# Antibody Fv variants against an O-methyltransferase family 2 protein from leotiomyceta

Target: MKSFNTGMRVGKIGRRASAFPFGDVLELDPCQEDEVAIVDVGGGRGQSLETIREDWPLLKGRFVLQDLPDVIKDAEAKGVPEFIETCPLSFFDKQPVSGARIYYFRRIFHCWTNEKSRQILENTKAAMDEYSRVLIADMVLPDINCPRDLAMQDLNMMSLGGMERSESDWRRLLESAGLSLRKVWLNEDGPKHAVLEAVLPGFKGHRLG

Starting Fv, numbered sequentially along each chain: VH: EVQLVESGGGLIQPGGSLRLSCAASGLTVRKAYMSWVRQAPGKGLEWVSVILPRGRTHYADSVKGRFTISRDNSKNTLYLQMNSLRAEDTAVYYCARLRRRSASWGQGTLVTVSS VL: DIQMTQSPSSLSASVGDRVTITCQASQDIVKNLNWYQQKPGKAPKLLIYDATKLQTGVPSRFSGSGSGTDFTFTISSLQPEDIATYYCQQHLIDTTTFGQGTRLEIK

The predicted pose of the binder on its target:
């Protein structure tokens, strides 16, 4: 069951829920007391974690924000909610948080080549267990009949050294790092705000959808 | 009230083996990050090992390959199997739950490794 | 491994004195540092968590400050019962590291 606090979100009218149902997934197998529910990798000041907590206030477990040391320092100076633990990290380094249920990457990989992206994913895989998911919140281009607007956006990213990826591109990238793409989650915005769910072989978590 | 009670310490020769136990009450061992921390006589605290709720383990480099952390959830008990013991393993061994703001420690059990 | 360097190794002070102990991490740990008090023959007791936050039931004369790599633990007015060894502890990752300790004695 999806839980929204719509009445208490007056100042956030128009904010969209994630395509991924965090509460439905995590509440079916609640985190143990010390377990890490979500690591927000490259999460800036932690806005994604705040939004997820507001949308799913009954979630158990720990919430960890990771970014570069200077970004974390800035976030702490501006105030980080008490429920968020901070962890300075370059995602090109070893992932120090093991066994998290979710390693969440929002708008990270579109800035990186397949080679650099594979390095990030390999570091994450090393920390995962069979209950862990990688969630990638990013754009997913159609494999066939790419709309003109999406094709133009992909050309802009190529000029900046990044790339937009089709579902097949994402699957190949994830497989190159030893992960399996389980599902692409879409909301009413379609592919612009997709969430890819990837897991280890032998994944033991609940398979929703 | 959390209580952690270690047992199984004693005198052992180098190369020997010993198994430490930590009986817990007031917390559920399966639900927590459970750690062993040791303190050599007159020295500081040294983290040894941790077991996570889903069973993943980590070890300090000084004990990796020789020590094994485990638990028995039906007895709510944490274990440390220590093999190939060396003189530098002589210490008081504490069972601990070490979290950001939640810390619980046992009173420790002494392991002496001596010829 | 994240190395934690504590200073000084030992310290003597009079009742009522302000006492300062420092801890330096080998890498940026932001605020992921705890301070413990250990009395002889006893297990450590948590005093300060997340660098600056006072644990429930701990007297307000104890405080902590700092972030990044440099941290300070302060006793604003030393009391006789504060004789102990004090340790810093980083908790950035699943594993943890302690400083070598600071033995505090009353003159």
């Amino acid at each position: 069951m999806k839980s929204f606090n719509t009445g208490m979100r007056v100042g956030k009218i128009g904010r969209r829920a994630s395509a991924f149902p965090f509460g439905d997934v995590l509440e079916l197998d609640p985190c143990q007391e010390d377990e890490v529910a979500i690591v927000d990798v490259g999460g800036g000041r932690g806005q994604s974690l705040e939004t997820i907590r507001e949308d799913w206030p009954l979630l158990k477990g720990r919430f960890v924000l990771q970014d570069l040391p200077d970004v974390i320092k800035d976030a702490e100076a501006k105030g980080v909610p008490e429920f968020i633990e901070t962890c300075p990290l370059s995602f090109f380094d070893k992932q120090p948080v093991s066994g998290a249920r979710i390693y969440y990457f929002r708008r990270i990989f579109h800035c990186w080549t397949n080679e650099k992206s594979r390095q990030i994913l390999e570091n994450t895989k090393a920390a995962m267990d069979e209950y862990s998911r990688v969630l990638i919140a990013d754009m997913v281009l159609p494999d066939i009949n790419c709309p003109r607007d999406l094709a133009m956006q992909d050309l802009n990213m190529m000029s900046l050294g990044g790339m937009e990826r089709s579902e097949s591109d994402w699957r190949r990238l994830l497989e190159s790092a030893g992960l399996s793409l389980r599902k692409v989650w879409l909301n009413e915005d379609g592919p612009k705000h997709a969430v890819l769910e990837a897991v280890l072989p032998g994944f033991k978590g609940h398979r929703l959808g | 009230e959390v209580q952690l009670v270690e047992s199984g310490g004693g005198l052992i020769q180098p190369g020997g083996s010993l198994r430490l136990s930590c009986a817990a009450s007031g917390l559920t061992v399966r639900k927590a990050y459970m750690s062993w921390v040791r303190q050599a006589p007159g020295k500081g605290l040294e983290w040894v090992s941790v077991i996570l709720p889903r069973g993943r383990t980590h070890y300090a480099d000084s004990v990796k390959g020789r020590f094994t952390i485990s638990r028995d959830n039906s007895k709510n008990t944490l274990y440390l199997q220590m093999n190939s013991l060396r003189a530098e393993d002589t210490a008081v061994y504490y069972c601990a739950r070490l979290r950001r703001r939640s810390a619980s420690w046992g009173q420790g059990t002494l392991v002496t490794v001596s010829s | 491994d994240i190395q934690m360097t504590q200073s000084p190794s030992s310290l003597s002070a009079s009742v009522g004195d302000r006492v300062t102990i420092t801890c330096q991490a080998s890498q940026d740990i932001v605020k992921n540092l705890n301070w413990y008090q250990q009395k002889p023959g006893k297990a450590p007791k948590l005093l300060i968590y997340d660098a600056t936050k006072l644990q429930t039931g701990v007297p307000s004369r104890f405080s902590g400050s700092g972030s990044g790599t440099d941290f300070t633990f302060t006793i604003s007015s030393l009391q006789p019962e504060d004789i102990a060894t004090y340790y810093c502890q980083q908790h950035l990752i699943d594993t943890t590291t302690f400083g070598q300790g600071t033995r505090l004695e009353i003159k």

All structures and binding effects described here were computed, not measured.

## CDR-L1 and CDR-H2

Light Asn32→Gln was predicted to be very harmful relative to the starting template. Asn32 had hydrogen-bonded to the backbone of target Thr86, and the variant could not be placed reliably on the target. Glutamine carries the same amide one carbon further out, which may have suited this site less well.

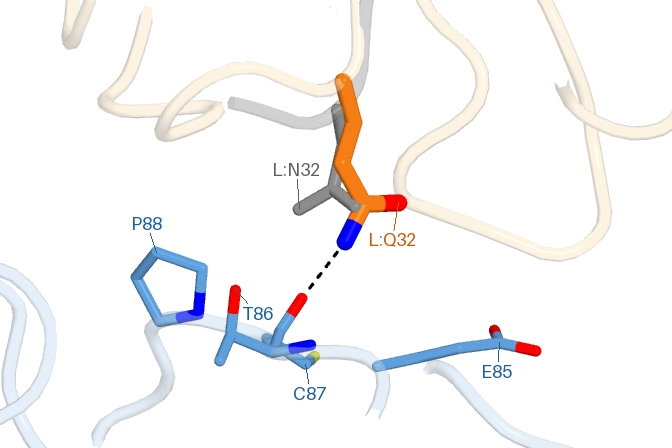
Light Asn32→Gln near target Thr86 and Pro88, with the old side chain in gray, the new one in orange and target residues in blue. Only one of the repeated predictions is pictured each time, with dashes for its possible hydrogen bonds; the discussion ignores those that don't recur across predictions.

With heavy Arg54→Tyr, the modelled interface improved greatly, and this variant became the template. Arg54 had formed salt bridges with target Asp29 and Glu35 and rested against Tyr131, but lay near the like-charged target Arg101. Tyrosine instead lay against target Glu35 and Arg207. Elsewhere, heavy Arg101 paired with target Glu82 and light Val30 reached target Pro69, while light Asp28 approached target Asp70. Heavy Arg99 lost target Glu85, and light Ile93 lost target Pro96. The gain may have reflected these wider shifts as much as relief of local repulsion.

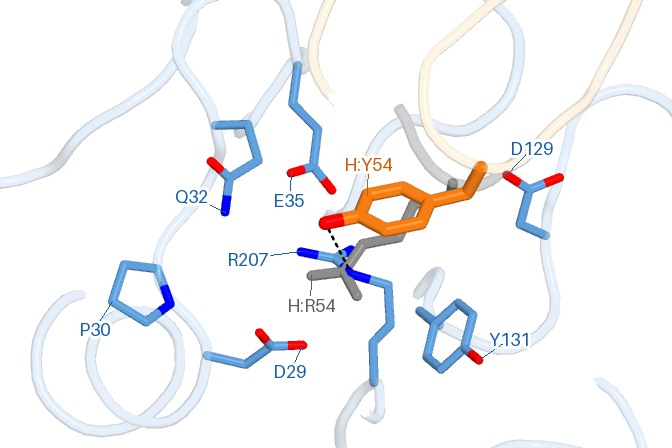
Heavy Arg54→Tyr among target Asp29, Glu35, Tyr131 and Arg207.

## Charged positions in CDR-H3 and CDR-L1

The heavy Arg101→Lys variant was expected to be a much weaker binder. Arg101 had been salt-bridged to target Glu82, whereas lysine gave no dependable model of the complex. The charge was conserved, so the loss of arginine's reach or broad guanidinium group may have mattered in this particular loop sequence.

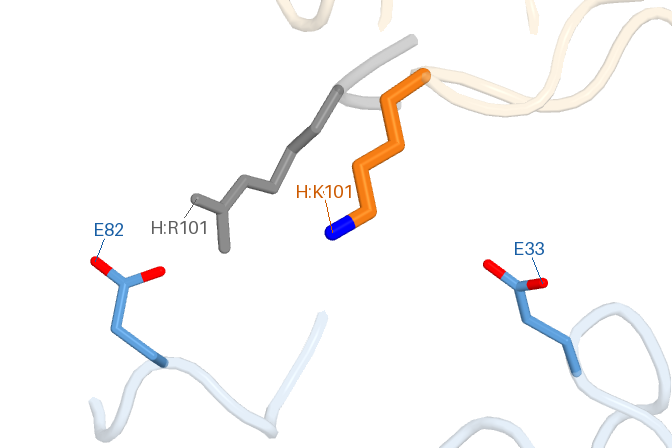
Heavy Arg101→Lys with target Glu33 and Glu82.

Light Asp28→Arg was predicted to be strongly harmful. Asp28 had sat against target Pro69 and near Asp70, so reversing its charge could in principle have replaced repulsion with attraction. The binding arrangement instead became uncertain. A long, positive side chain may have been unwelcome near target Lys73.

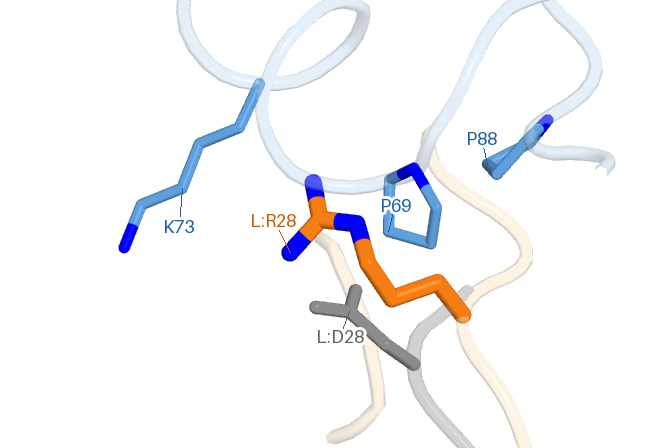
Light Asp28→Arg beside target Pro69, Lys73 and Pro88.

The modelled interface deteriorated sharply with heavy Arg97→Lys. Arg97 had formed salt bridges with target Glu33 and Asp34, and the variant had no well-defined position on the target. A guanidinium group can engage neighbouring carboxylates together, which lysine's single amine probably did less well.

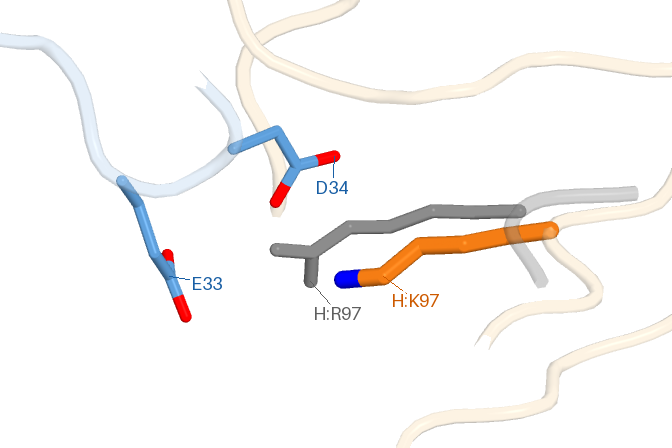
Heavy Arg97→Lys, overlaid on the template's pose, with target Glu33 and Asp34.

## CDR-L3 and CDR-L1

Light His91→Arg gave a variant expected to be a weaker binder. His91 had made no consistent contact with the target. Arginine brought a positive charge close to target Arg62 without finding a partner, making repulsion a plausible cause. Light Asp28 also moved away from target Asp70, but this evidently did not compensate.

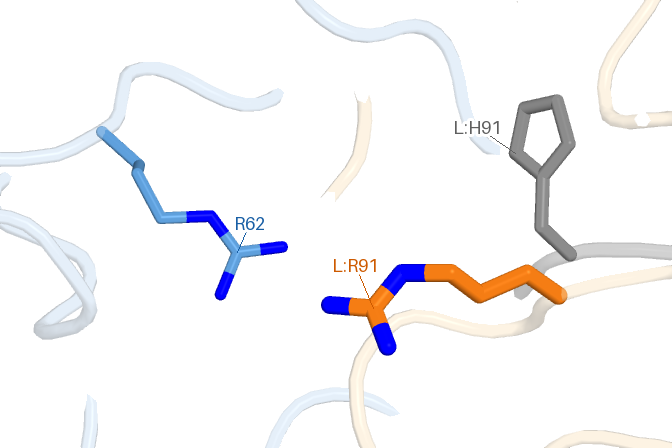
Light His91→Arg near target Arg62.

Light Asn32→Gln, now made on the Tyr54 template, was predicted to be harmful. Glutamine kept the hydrogen bond to the backbone of target Thr86 and additionally touched Pro88, so no lost contact explained the decline. On both templates, the shorter amide appeared to fit this target strand better.

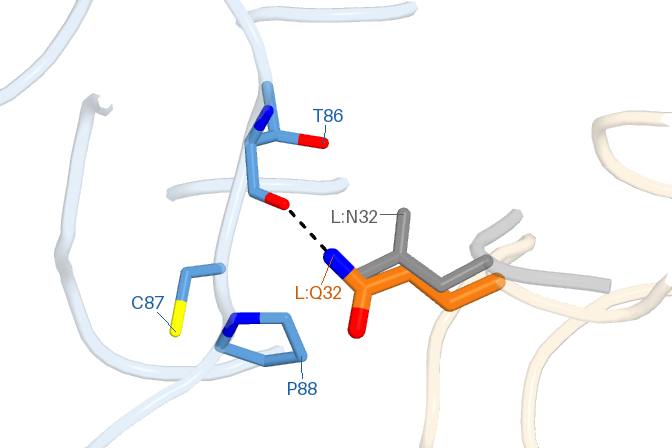
Light Asn32→Gln alongside target Thr86, Cys87 and Pro88.

## CDR-H1 and CDR-H3

With heavy Ala32→Arg, the modelled interface deteriorated severely. Alanine had only grazed target Asp34, and no credible complex emerged with arginine. Although the neighbouring target loop was acidic, there may have been too little room for a large side chain.

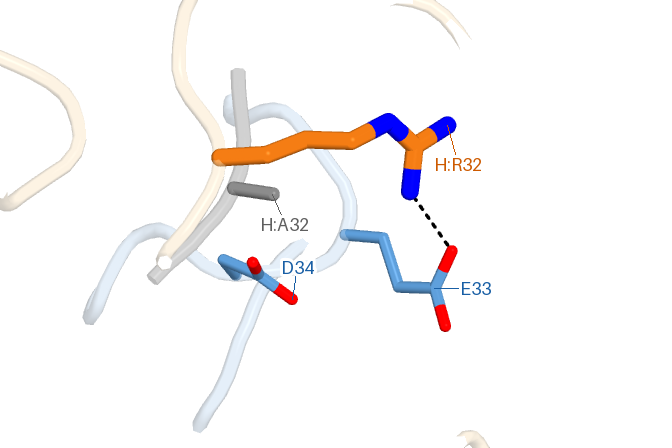
Heavy Ala32→Arg next to target Glu33 and Asp34.

The heavy Leu98→Phe + Arg99→Lys + Arg101→Lys variant was expected to be a stronger binder and became the template. Neither leucine nor phenylalanine at position 98 contacted the target consistently. Arg99 had paired with target Glu33 and Asp34 while lying close to target Arg62. Lys99 kept only the Glu33 salt bridge and was clear of that like charge. Lys101 retained the salt bridge to target Glu82.

No single mutation could be credited. Heavy Arg101→Lys had fared badly alone, so its effect apparently depended on the neighbouring residues of the loop.

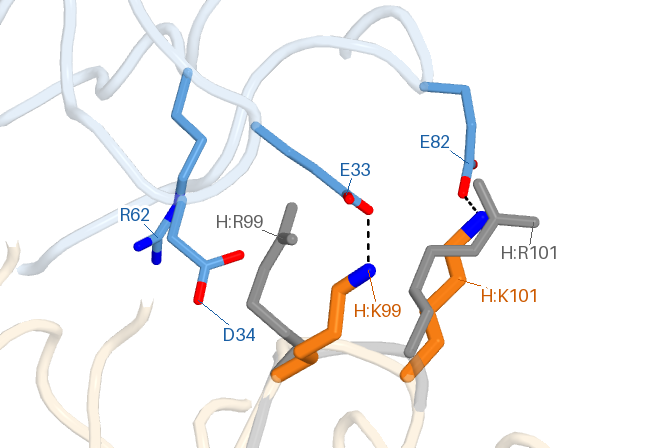
Heavy Arg99→Lys + Arg101→Lys with target Glu33, Asp34, Arg62 and Glu82.

## CDR-L3 and CDR-H2

Light Asp94→Phe was predicted to be highly harmful. Asp94 had nestled against target Val97 and Ser98, hydrogen-bonding to both the backbone and the side chain of Ser98. Phenylalanine was bulkier and could not supply those bonds, and the variant's placement was unresolved.

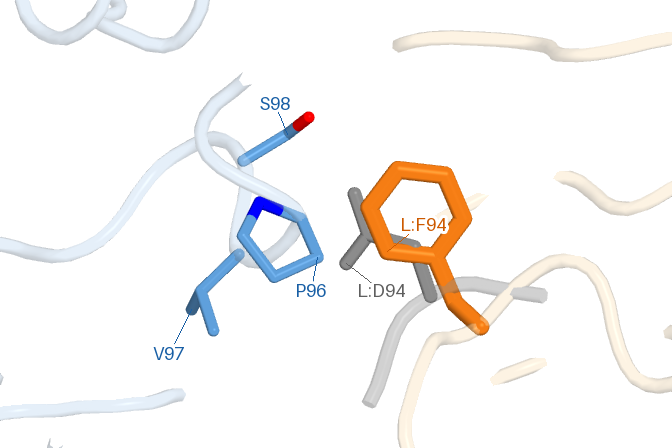
Light Asp94→Phe, overlaid on the template's pose, with target Pro96, Val97 and Ser98.

The light Asp94→Ile variant was likewise expected to be a far weaker binder, and it yielded no reliable complex. Isoleucine is smaller than phenylalanine but also nonpolar. Together, these variants suggested that hydrophobic contact near target Val97 could not replace the hydrogen bonds to Ser98.

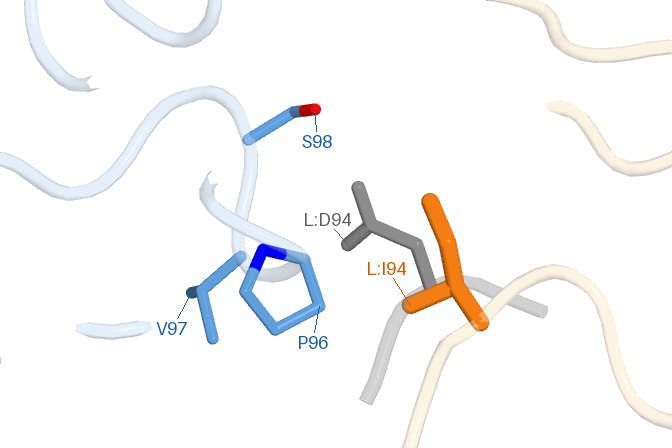
Light Asp94→Ile, overlaid on the template's pose, with target Pro96, Val97 and Ser98.

Heavy Tyr54→Arg was predicted to be helpful, and this return to the starting residue was carried into the template. Arginine gave up tyrosine's contact with target Arg207 and recovered the salt bridges to Asp29 and Glu35 and the contact with Tyr131, although it again lay near target Arg101. Heavy Pro53 also met target Gln32, and heavy Arg100 gained a hydrogen bond to the backbone of target Ile84.

The preference at position 54 had therefore reversed after the CDR-H3 mutations. The altered loop may have seated the antibody in a way that made better use of arginine.

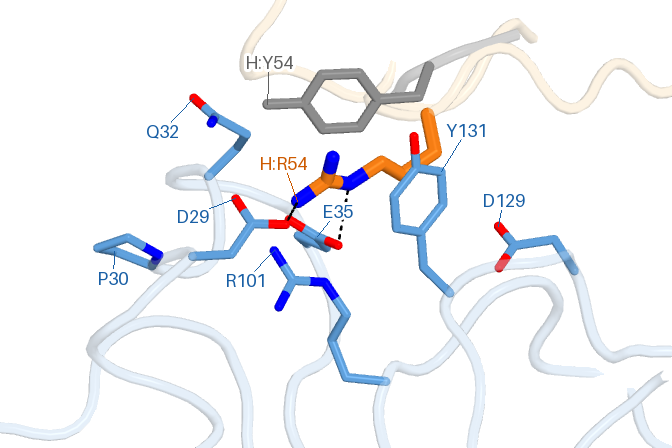
Heavy Tyr54→Arg among target Asp29, Glu35, Arg101 and Tyr131.

Light Ile93→Val was predicted to be harmless but offered no gain, so isoleucine was retained. Both branched, nonpolar side chains lay against target Val97, suggesting that the extra carbon of isoleucine contributed little.

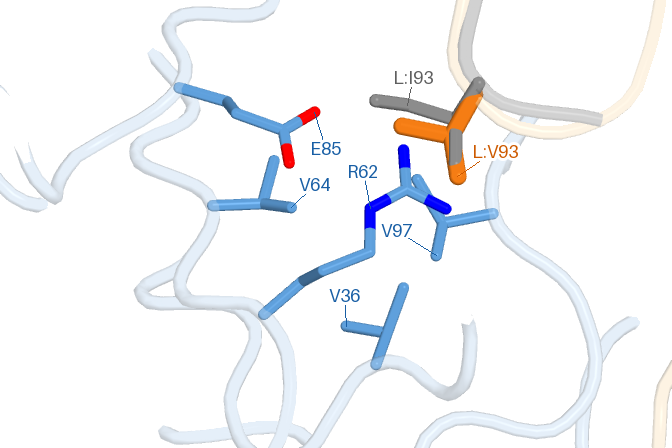
Light Ile93→Val near target Val36, Val64 and Val97.

The modelled interface deteriorated greatly with light Ile93→Asp. Aspartate touched target Pro96 in place of Val97. Light Leu92 gained contact with target Pro88 and light Asp28 left target Asp70, but heavy Pro53 lost target Asp34 and heavy Arg100 lost its bond to target Ile84. A carboxylate was probably poorly accommodated in this nonpolar spot, with effects extending to the heavy chain.

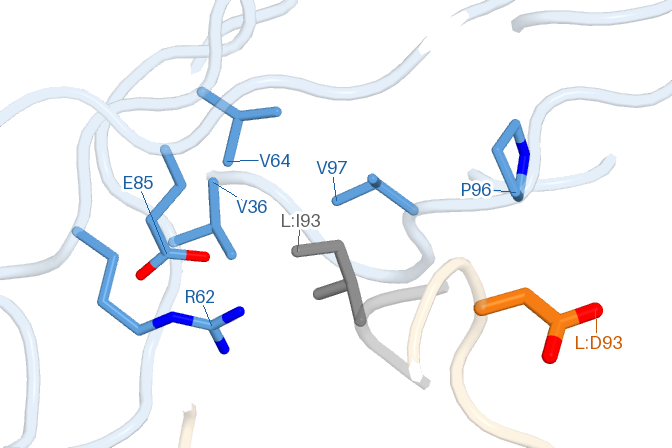
Light Ile93→Asp near target Glu85, Pro96 and Val97.

## CDR-H1 and neighbouring loops of both chains

With heavy Lys31→His, the modelled interface was essentially unchanged in quality, and the template was kept. Histidine preserved the contact with target Gln32 and the main-chain hydrogen bond to Asp34, while adding a hydrogen bond to Gln32 and contact with Glu33. The backbone of heavy Thr28 also bonded to target Glu33. However, heavy Pro53 lost target Gln32 and Asp34, and heavy Arg54 exchanged target Asp29 for Asp129. Gains and losses appeared to cancel.

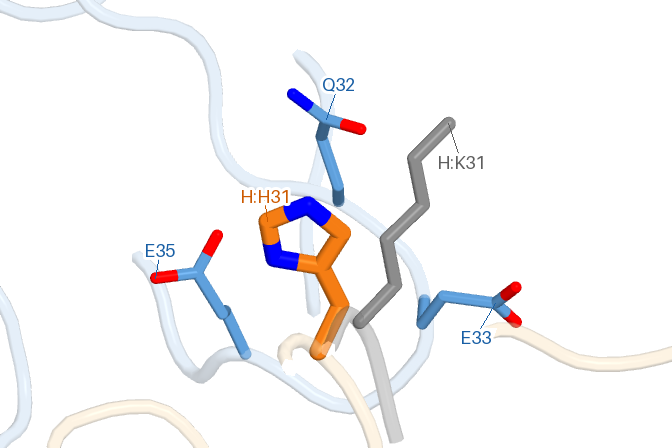
Heavy Lys31→His with target Gln32, Glu33 and Glu35.

Light Leu92→Pro was predicted to be harmless, and it was not adopted. Leucine had only brushed target Cys87 and Pro96, and proline made similarly marginal contact with target Arg62. This side chain seemed to contribute little to the interface.

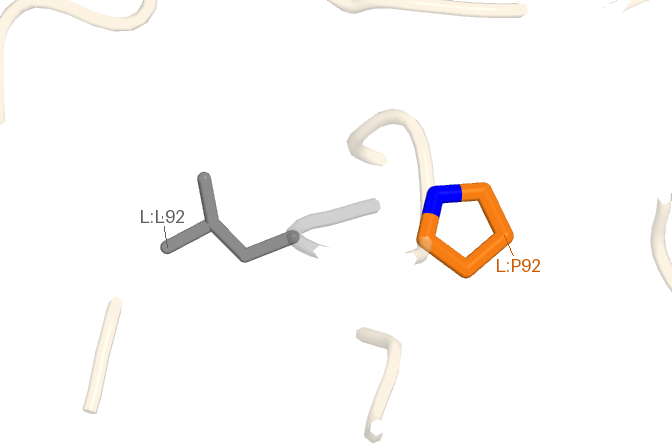
Light Leu92→Pro, with the earlier binder overlaid on the new pose and no target residue close enough to be drawn.

The variant combining heavy Ala32→Tyr + heavy Arg54→Phe + light Asp28→Phe was expected to be a much weaker binder. Tyr32 hydrogen-bonded to target Glu33 and pressed against Asp34, which alanine had scarcely reached. Phe54 lay against target Gln32, Glu35 and Arg207 but could not form arginine's salt bridges. Phe28 touched target Pro69, Lys73 and Pro88, giving up the salt bridge that Asp28 made with Lys73 in this template.

Light Val30 gained contact with target Glu76, while heavy Lys31 lost its main-chain bond to target Asp34 and heavy Pro53 lost target Gln32 and Asp34. The added aromatic contacts apparently did not repay the lost polar ones, although the mutations' individual effects could not be separated.

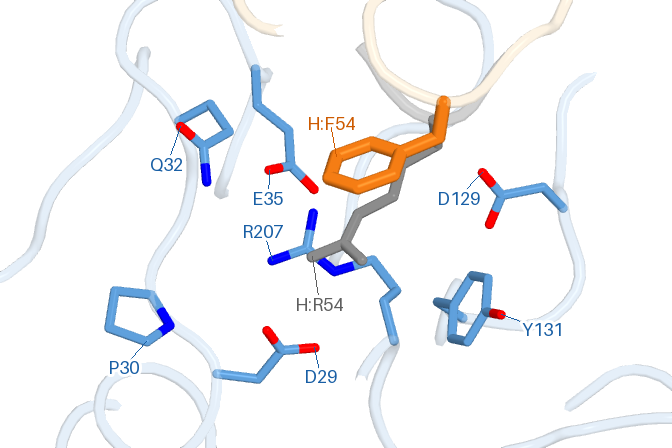
Heavy Arg54→Phe among target Asp29, Gln32, Glu35 and Arg207.

## The interface as a whole

The best design was the template obtained with heavy Tyr54→Arg. It differed from the start only by heavy Leu98→Phe + Arg99→Lys + Arg101→Lys, had a confidently modelled interface and was expected to be a much stronger binder than the starting Fv.

Final Fv: VH: EVQLVESGGGLIQPGGSLRLSCAASGLTVRKAYMSWVRQAPGKGLEWVSVILPRGRTHYADSVKGRFTISRDNSKNTLYLQMNSLRAEDTAVYYCARFKRKSASWGQGTLVTVSS VL: DIQMTQSPSSLSASVGDRVTITCQASQDIVKNLNWYQQKPGKAPKLLIYDATKLQTGVPSRFSGSGSGTDFTFTISSLQPEDIATYYCQQHLIDTTTFGQGTRLEIK

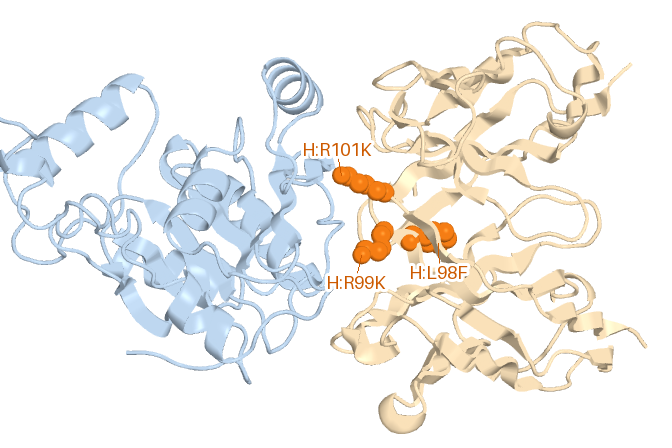
The final complex, with the target in pale blue, the binder in pale orange and side chains that differ from the start as orange spheres.

The predictions favored positive heavy-chain residues facing the target's acidic loops: Arg97 at Glu33 and Asp34, Lys99 at Glu33, Lys101 at Glu82, and Arg54 at Asp29 and Glu35. Arginine and lysine were not freely interchangeable, and the choices at heavy positions 54 and 101 depended on the rest of CDR-H3. Heavy Arg56 and His58, which were never varied, hydrogen-bonded to the target's Ala126–Met128 backbone and Ser98, respectively.

On the light chain, the predictions favored short polar side chains at Asn32, for the target Thr86 backbone, and Asp94, for target Ser98. They also favored a branched nonpolar residue at position 93 against target Val97 and retention of Asp28 beside target Lys73. Heavy position 31 and light position 92 tolerated the substitutions tried.

The predictions argued against bulky residues at heavy position 32 or light position 28, a longer amide at light position 32, arginine at light position 91 near target Arg62, an acid at light position 93, and hydrophobic replacements for light Asp94.